The target was a TIR domain-containing protein from Malvaceae, possibly a single domain of it.

Target sequence: MLSLPSTSSSISRKKYDVFLSFRGEDTRKNFTDHLYDALRRSGITAFRDGSKLESGEDIASELFRAIQQSWCSVIVFSGTYAFSSWCLEELAEIVKQKNEKGHKVFPIFYDVDPCDLRKQEEKVEEAFAKHEERYKEDKERILRWRNALTQVANIKGWHLNNRHESEFIGDIVRKISAKLCDISNCS

Starting minibinder sequence: GLDMRETADAQMEFQDAVGAEGLSDAEINSRFEDIARRAGSLAPAWRREFRKWLKKYRKEKAKKEQQ

Here is the predicted structure of the unmutated complex.
Amino acid sequence: MLSLPSTSSSISRKKYDVFLSFRGEDTRKNFTDHLYDALRRSGITAFRDGSKLESGEDIASELFRAIQQSWCSVIVFSGTYAFSSWCLEELAEIVKQKNEKGHKVFPIFYDVDPCDLRKQEEKVEEAFAKHEERYKEDKERILRWRNALTQVANIKGWHLNNRHESEFIGDIVRKISAKLCDISNCS
Amino acid sequence: GLDMRETADAQMEFQDAVGAEGLSDAEINSRFEDIARRAGSLAPAWRREFRKWLKKYRKEKAKKEQQ
């Protein structure tokens, strides 16, 4: 069919089905790379990172645009995710898109207790002590980050909890596939 | 090399460190070049953003010193 509308490469009619949010230093590229590969093998279009920027684009704008062009975000919470100022900026944008545009959010608690994220305790408390000193003249930024963490930590997600990673990834991909299938079959 | 997210994080920490620590021009250049080396294929984007940021930073510093 020469004039058939091309099916979108994404299932959700967004540019991407999934935006992956993660701290690269932490997640061991193995877990996030394996999750990314599993999503792609299942026909799910995912943004992990770009290898090139378009001419004149900055990195921050490209990442924010990718979130805005995604149906959902899958957030890999590692033990040091909250230490990254940029991860928290991503998180705040993801929460904004969730609240304003219906963006879906799927937290993965890889090696952090969601209670620590929700209450900003333990390592998360340590991270915020550093952020509060560093951004002491921008308390609204700190509040926005804390609120975003609390909101996402209250979303039902997946806890690794000593499970085998391949089985864990399989569960995540099956659930996201099912939700995407519901969207595409919903007439 | 750094991915986009790691580079963005390094950018934020760099800009914050300069604001909080009062780094010399030599220290600013040293940290900029370290990030550029680590950025790999993203180094051109980082250099463009650094130039924009540096121009703005020097204007603000000069304005503050004139007060």
């Amino acid at each position: 069919m020469l004039s058939l509308p091309s099916t979108s490469s994404s299932i959700s009619r967004k540019k991407y089905d999934v935006f992956l949010s993660f701290r690269g230093e932490d997640t061991r590229k193995n877990f996030t790379d394996h999750l990314y590969d599993a999503l792609r093998r299942s026909g799910i279009t995912a943004f992990r990172d770009g290898s090139k920027l378009e001419s004149g684009e900055d990195i921050a704008s490209e990442l924010f645009r990718a979130i805005q062009q995604s149906w959902c975000s899958v957030i890999v919470f590692s033990g040091t995710y909250a230490f990254s100022s940029w991860c928290l900026e991503e998180l705040a944008e993801i929460v904004k898109q969730k609240n304003e545009k219906g963006h879906k959010v799927f937290p993965i608690f890889y090696d952090v207790d969601p209670c620590d994220l929700r209450k900003q305790e333990e390592k998360v408390e340590e991270a915020f002590a550093k952020h509060e000193e560093r951004y002491k003249e921008d308390k609204e930024r700190i509040l926005r980050w804390r609120n975003a963490l609390t909101q996402v930590a209250n979303i039902k997600g997946w806890h690794l909890n000593n499970r085998h990673e391949s089985e864990f990834i399989g569960d995540i991909v099956r659930k996201i596939s099912a939700k995407l299938c519901d969207i595409s079959n919903c007439s | 090399g750094l991915d986009m997210r790691e580079t963005a994080d390094a950018q934020m920490e760099f800009q914050d460190a300069v604001g909080a620590e009062g780094l010399s021009d030599a220290e600013i250049n040293s940290r900029f070049e370290d990030i550029a080396r680590r950025a790999g294929s993203l180094a051109p984007a980082w250099r463009r953003e650094f130039r924009k940021w540096l121009k703005k930073y020097r204007k603000e510093k000069a304005k503050k010193e004139q007060q």

However plausible they look, the structures and binding effects described here were all computed, not measured.

## Mutant 1: M4N and D9T

Together, M4N and D9T were predicted to be harmful. In the starting binder's first helix, Met4 lay against the target's Leu53, Ile59 and Leu63, while Asp9 hydrogen-bonded to target Ser84 and the backbone of Ser85 and Trp86. The mutant could not be placed reliably. Polar asparagine probably suited that greasy patch poorly, though threonine may share the blame.

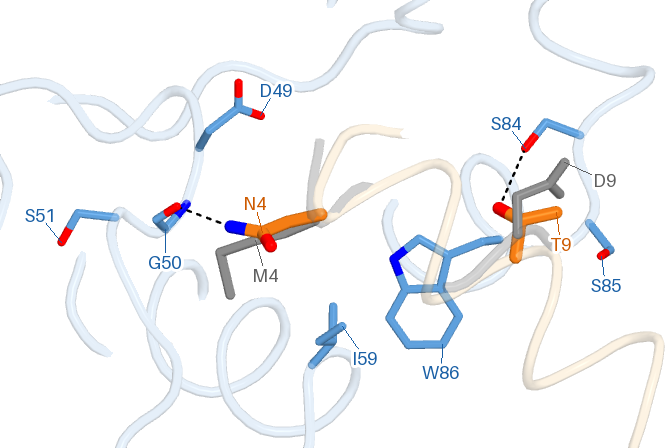
M4N and D9T near target Ile59, Ser84 and Trp86, with old side chains gray, new ones orange and target residues blue. Only one of the repeated predictions is pictured each time, with dashes for its possible hydrogen bonds; the discussion ignores those that don't recur across predictions.

## Mutant 2: M4R and A8V

Combining M4R with A8V gave a poorer predicted binder than the start. Again, no dependable binding arrangement emerged. Arginine would bring a charge into the hydrophobic site of binder Met4, and branched valine might crowd target Trp86, on which binder Ala8 had rested.

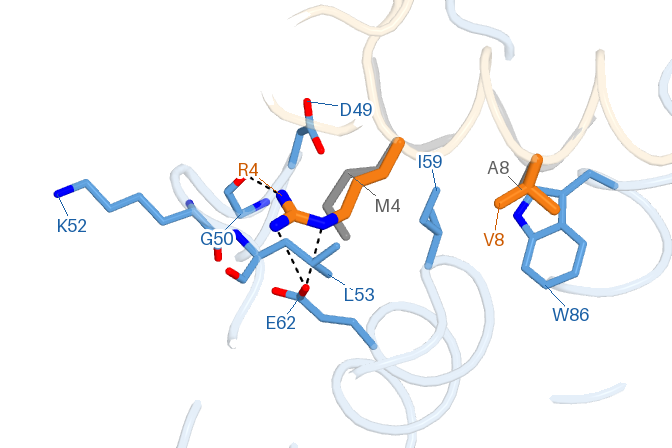
M4R and A8V beside target Leu53, Ile59 and Trp86.

## Mutant 3: D9S and R48N

D9S with R48N was predicted to be harmless but no help, so the start remained the running best. Binder Ser9 only grazed target Ser84 and Trp86, giving up the aspartate's hydrogen bonds, while Asn48 in the binder's third helix bonded to the backbone of target Gly56. Loss and gain may have cancelled, or neither mattered much.

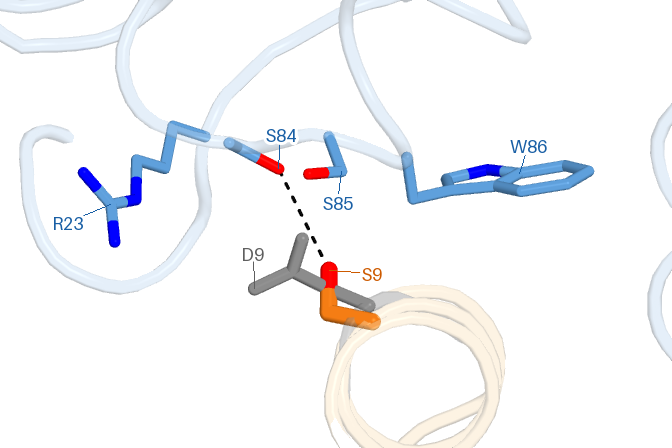
D9S with target Arg23, Ser84, Ser85 and Trp86.

## Mutant 4: D3S and G19K

With D3S and G19K, the modelled interface improved, and this mutant became the running best. Asp3, in the binder's opening loop, had sat close to the likewise negative target Asp49. Serine replaced that repulsion with a hydrogen bond, and binder Arg5 gained a salt bridge to the same aspartate. Lys19, in the binder's first helix, only brushed target Arg134 and Tyr135. Relief of the charge clash seems the likelier cause, although neither substitution was tested alone.

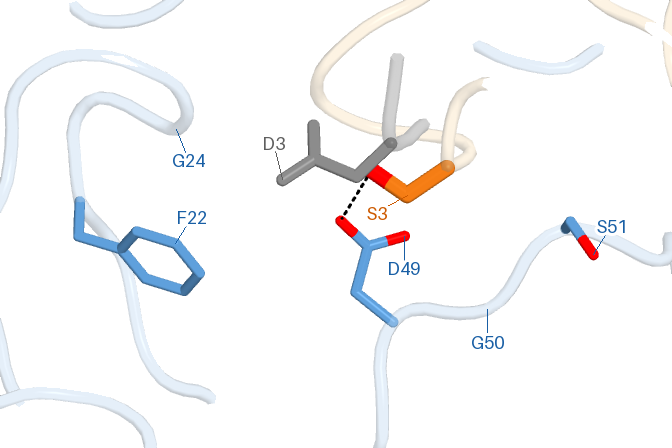
D3S near target Asp49, Gly50 and Ser51.

## Mutant 5: A20T and W46F

Adding A20T and W46F produced a better predicted binder, and both were carried forward. Binder Thr20 just reached target Arg134, whereas alanine had made no lasting contact. In the binder's third helix, Phe46 skimmed target Ile59 as lightly as tryptophan had. These marginal contacts did not explain the gain.

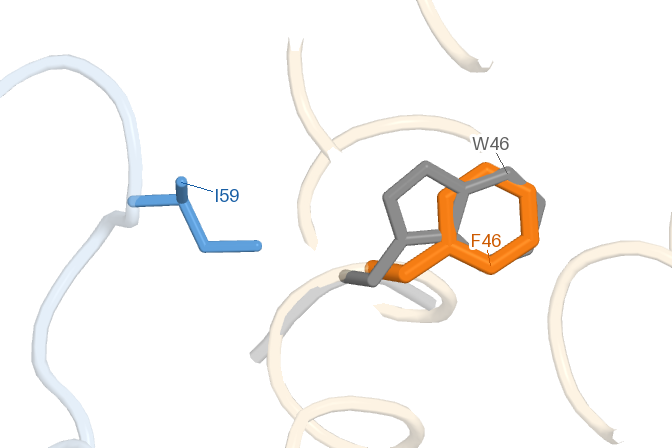
W46F next to target Ile59.

## Mutant 6: R5W and K64T

R5W and K64T made the design far less likely to bind, by the model. Binder Arg5 had formed salt bridges with target Asp49 and Glu90 and a hydrogen bond to the backbone of Leu20. Tryptophan lost these and lay against target Arg23 and Gly24 instead. In the binder's third helix, Thr64 gave up the lysine's salt bridge to target Glu137. Either lost charge pairing or the bulky ring could have been responsible.

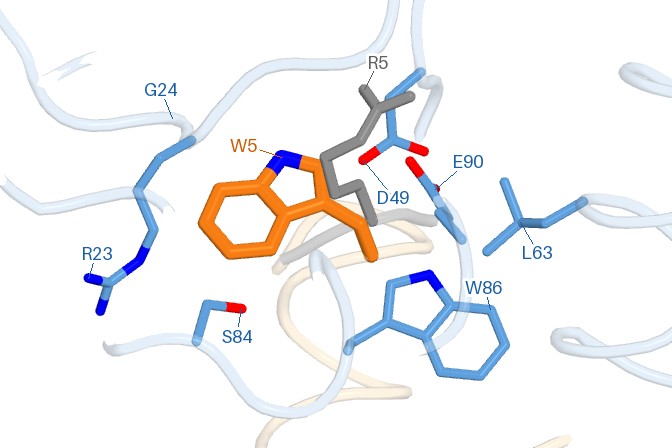
R5W among target Arg23, Gly24, Asp49 and Glu90.

## Mutant 7: R5A

On its own, R5A was predicted to be harmless, and the running best stood. Binder Ala5 kept the backbone hydrogen bond to target Asp49 but none of the arginine's salt bridges, and the bridge from binder Lys64 to target Glu137 also disappeared. Binder Asp9 gained contacts with target Ser84 and Ser85, perhaps in compensation. Since those bridges were dispensable here, the previous mutant more probably suffered from tryptophan's bulk than from lost charge.

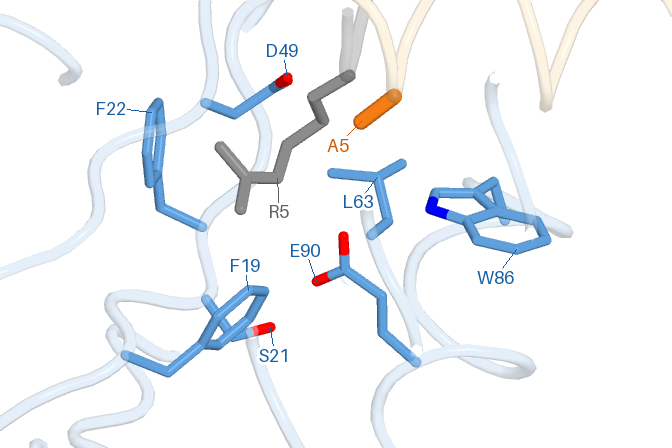
R5A with target Phe22, Asp49, Trp86 and Glu90.

## Mutant 8: A45L and E49Q

After A45L and E49Q, both in the binder's third helix, the modelled interface deteriorated. Leucine extended the alanine's contact with target Ile59 to Leu53 and Glu57, and glutamine removed a negative charge beside target Asp58. Both looked favorable locally, so the cost may have lain elsewhere: binder Ser3 lost its hydrogen bond to target Asp49, and binder Lys64 its salt bridge.

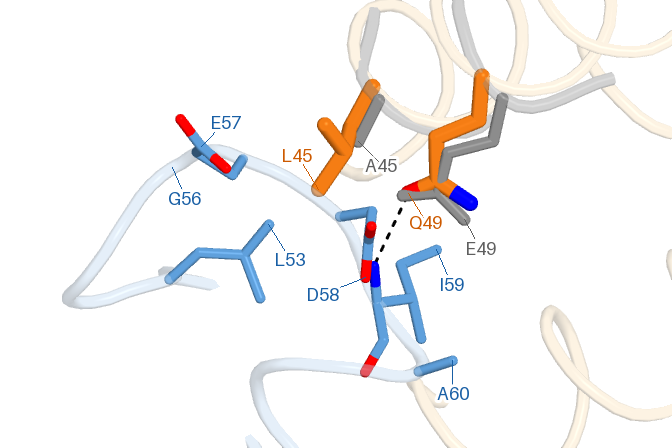
A45L and E49Q facing target Leu53, Glu57, Asp58 and Ile59.

## Mutant 9: L2V and A8T

The mutant carrying L2V and A8T was a poorer predicted binder than the running best. Binder Val2, like leucine, hardly met target Ser51, and binder Thr8 still rested on target Trp86. The contacts gave no clear reason, but a branched, polar side chain may fit against that ring less comfortably than alanine's methyl group.

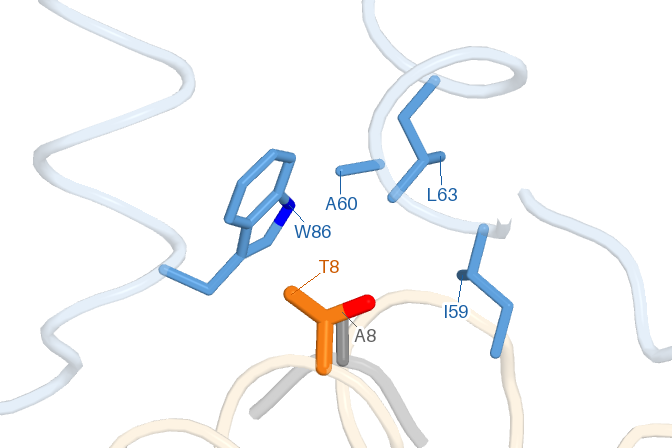
A8T beside target Ile59, Leu63 and Trp86.

## Mutant 10: D16A and A45W

The pair D16A and A45W was predicted to be helpful and joined the running best. Binder Ala16 stayed against target Arg134 and Tyr135, though without the aspartate's hydrogen bond to the tyrosine. Binder Trp45 lay on target Leu53, whereas alanine had touched Ile59. A broad ring covering a hydrophobic side chain could account for the gain, but so could a smaller residue at position 16.

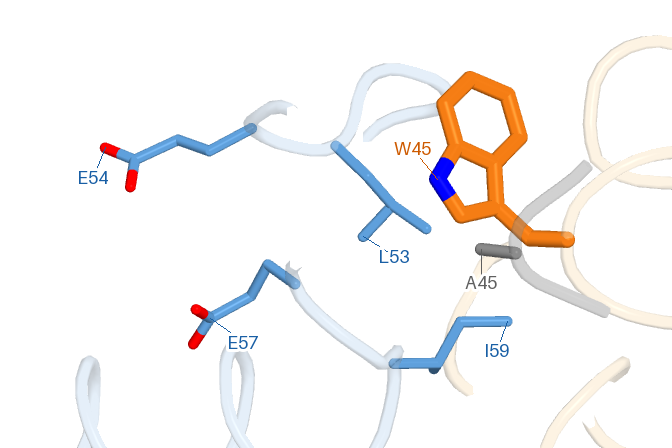
A45W near target Leu53, Glu57 and Ile59.

## Mutant 11: S41T

S41T left the design about as likely to bind, by the model, and was not kept. In a binder loop, threonine turned the serine's faint contact with target Ser51 into a hydrogen bond to its backbone. Such bonds often earn little, because they replace bonds to water.

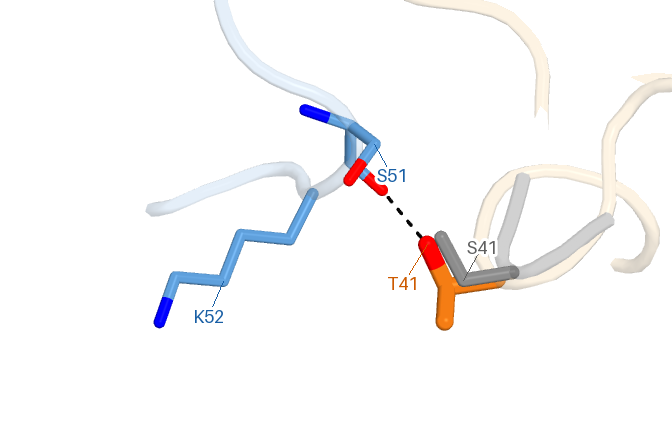
S41T with target Ser51 and Lys52.

## Mutant 12: S3R and M4Y

S3R plus M4Y was predicted to be harmful. Binder Arg3 lost the serine's hydrogen bond to target Asp49 and only grazed target Arg28, while the backbone of binder Arg5 also let go of Asp49. Binder Tyr4 occupied the methionine's hydrophobic patch and added hydrogen bonds to target Glu62 and the backbone of Lys52 and Leu53. These apparently could not offset the losses at Asp49 or the cost of fitting a rigid ring.

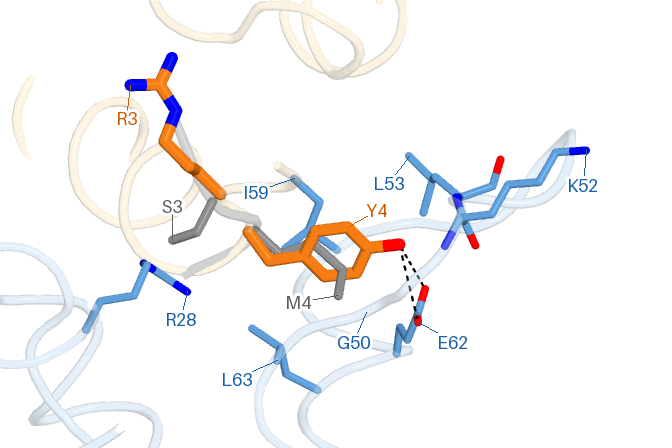
S3R and M4Y among target Arg28, Lys52, Leu53 and Glu62.

## Mutant 13: A8D and K19Y

With A8D and K19Y, the modelled interface deteriorated sharply, and the binder had no reliable placement. Binder Lys19 had scarcely reached target Glu137, whereas binder Ala8 sat directly on target Trp86. Suspicion therefore falls mainly on aspartate, since burying a charge against an aromatic ring means stripping away its water with little in return.

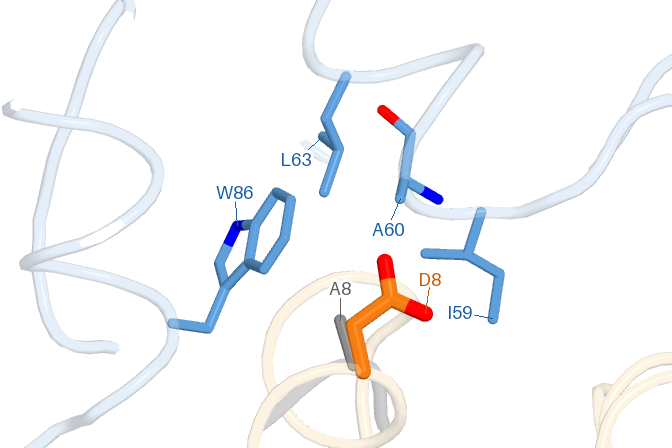
A8D laid onto the earlier design's pose, near target Ile59, Leu63 and Trp86.

## Mutant 14: E6Q and T7Y

E6Q and T7Y, in the binder's first helix, yielded a poorer predicted binder. Glutamine removed the glutamate's repulsion with target Glu25, but also its salt bridge to target Arg28. Tyrosine lay on target Ile59, as threonine had. Nearby, binder Ser3 and Arg5 lost hydrogen bonds to target Asp49, suggesting that the substitutions disturbed how this end of the helix was seated.

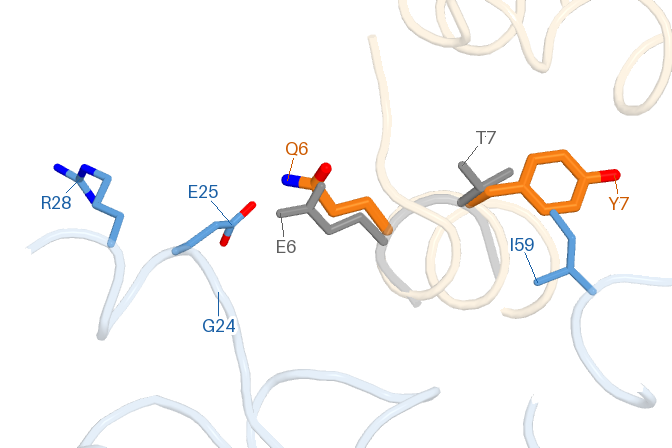
E6Q and T7Y with target Glu25, Arg28 and Ile59.

## Mutant 15: A16G

A16G alone made the design more likely to bind, by the model, and it became the running best. Glycine gave up the alanine's packing against target Arg134 and Tyr135, keeping only a light touch on Arg134. However, binder Lys19 now hydrogen-bonded to that arginine's backbone, binder Thr20 met target Glu133, and binder Asp9 formed a salt bridge with target Arg23. Glycine usually destabilizes a helix, but here removing a methyl group may have let its neighbors settle closer to the target.

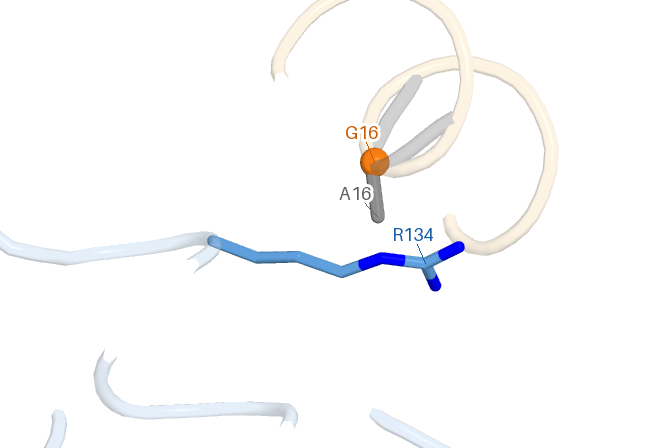
A16G beside target Arg134, with the old binder laid onto the new pose.

## Mutant 16: A8E and L42Q

A8E combined with L42Q was predicted to be very harmful. No trustworthy arrangement of the complex was found. Glutamate would put a charge beside target Trp86, and glutamine would put a polar amide where Leu42, in the binder's third helix, had nestled against target Leu53 and Ile59. Either could have spoiled the hydrophobic packing.

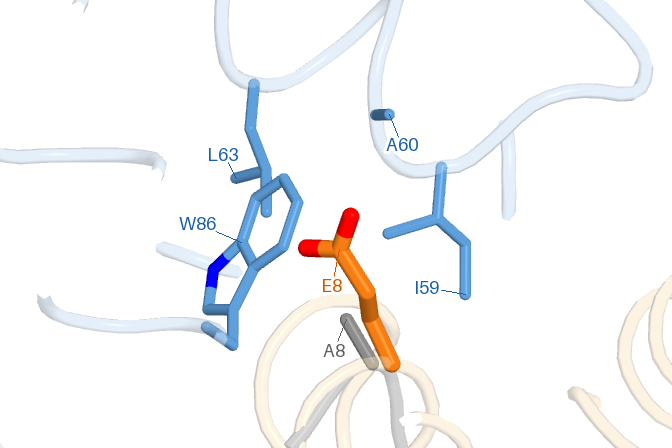
A8E laid onto the earlier design's pose, near target Ile59, Leu63 and Trp86.

## What the predictions favor

Mutant 15 was the best overall and a far better predicted binder than the start, from which it differed by D3S, D16G, G19K, A20T, A45W and W46F.

Final sequence: GLSMRETADAQMEFQGAVKTEGLSDAEINSRFEDIARRAGSLAPWFRREFRKWLKKYRKEKAKKEQQ

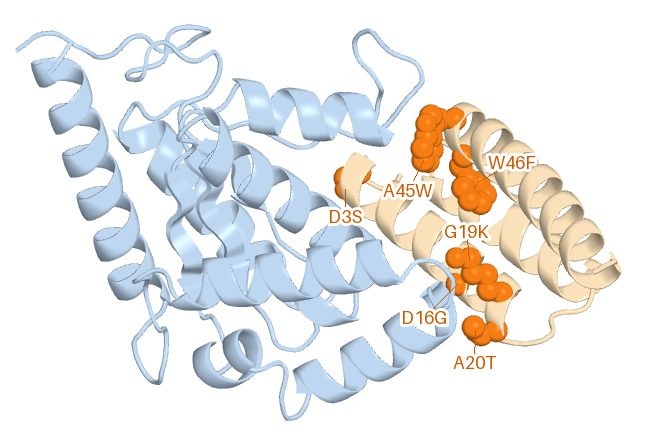
The final complex, with the target pale blue, the binder pale orange and side chains that differ from the start as orange spheres.

Its confidently modelled interface rested on a hydrophobic center. Binder Met4, Thr7, Leu42 and Trp45 covered the patch around target Leu53 and Ile59, while binder Ala8 and Met12 lay on target Trp86. The predictions favor keeping flexible, nonpolar methionine at position 4, small alanine at 8 and hydrophobic side chains at 42 and 45, although this evidence came from paired substitutions.

Around that center, they favor a small, neutral hydrogen-bond donor at binder position 3, facing target Asp49. They also favor glycine at 16, with which binder Glu13, Lys19, Thr20 and Glu21 all engaged target Arg134. Binder position 5 accepted either arginine or alanine.

The predictions argue against acidic or branched residues at binder position 8, polar replacements at 4 and 42, a bulky ring at 5 and changes that loosen the hold on target Asp49. Against this target, an extra hydrogen bond did not reliably improve predicted binding, and a side chain's fit often seemed to matter more.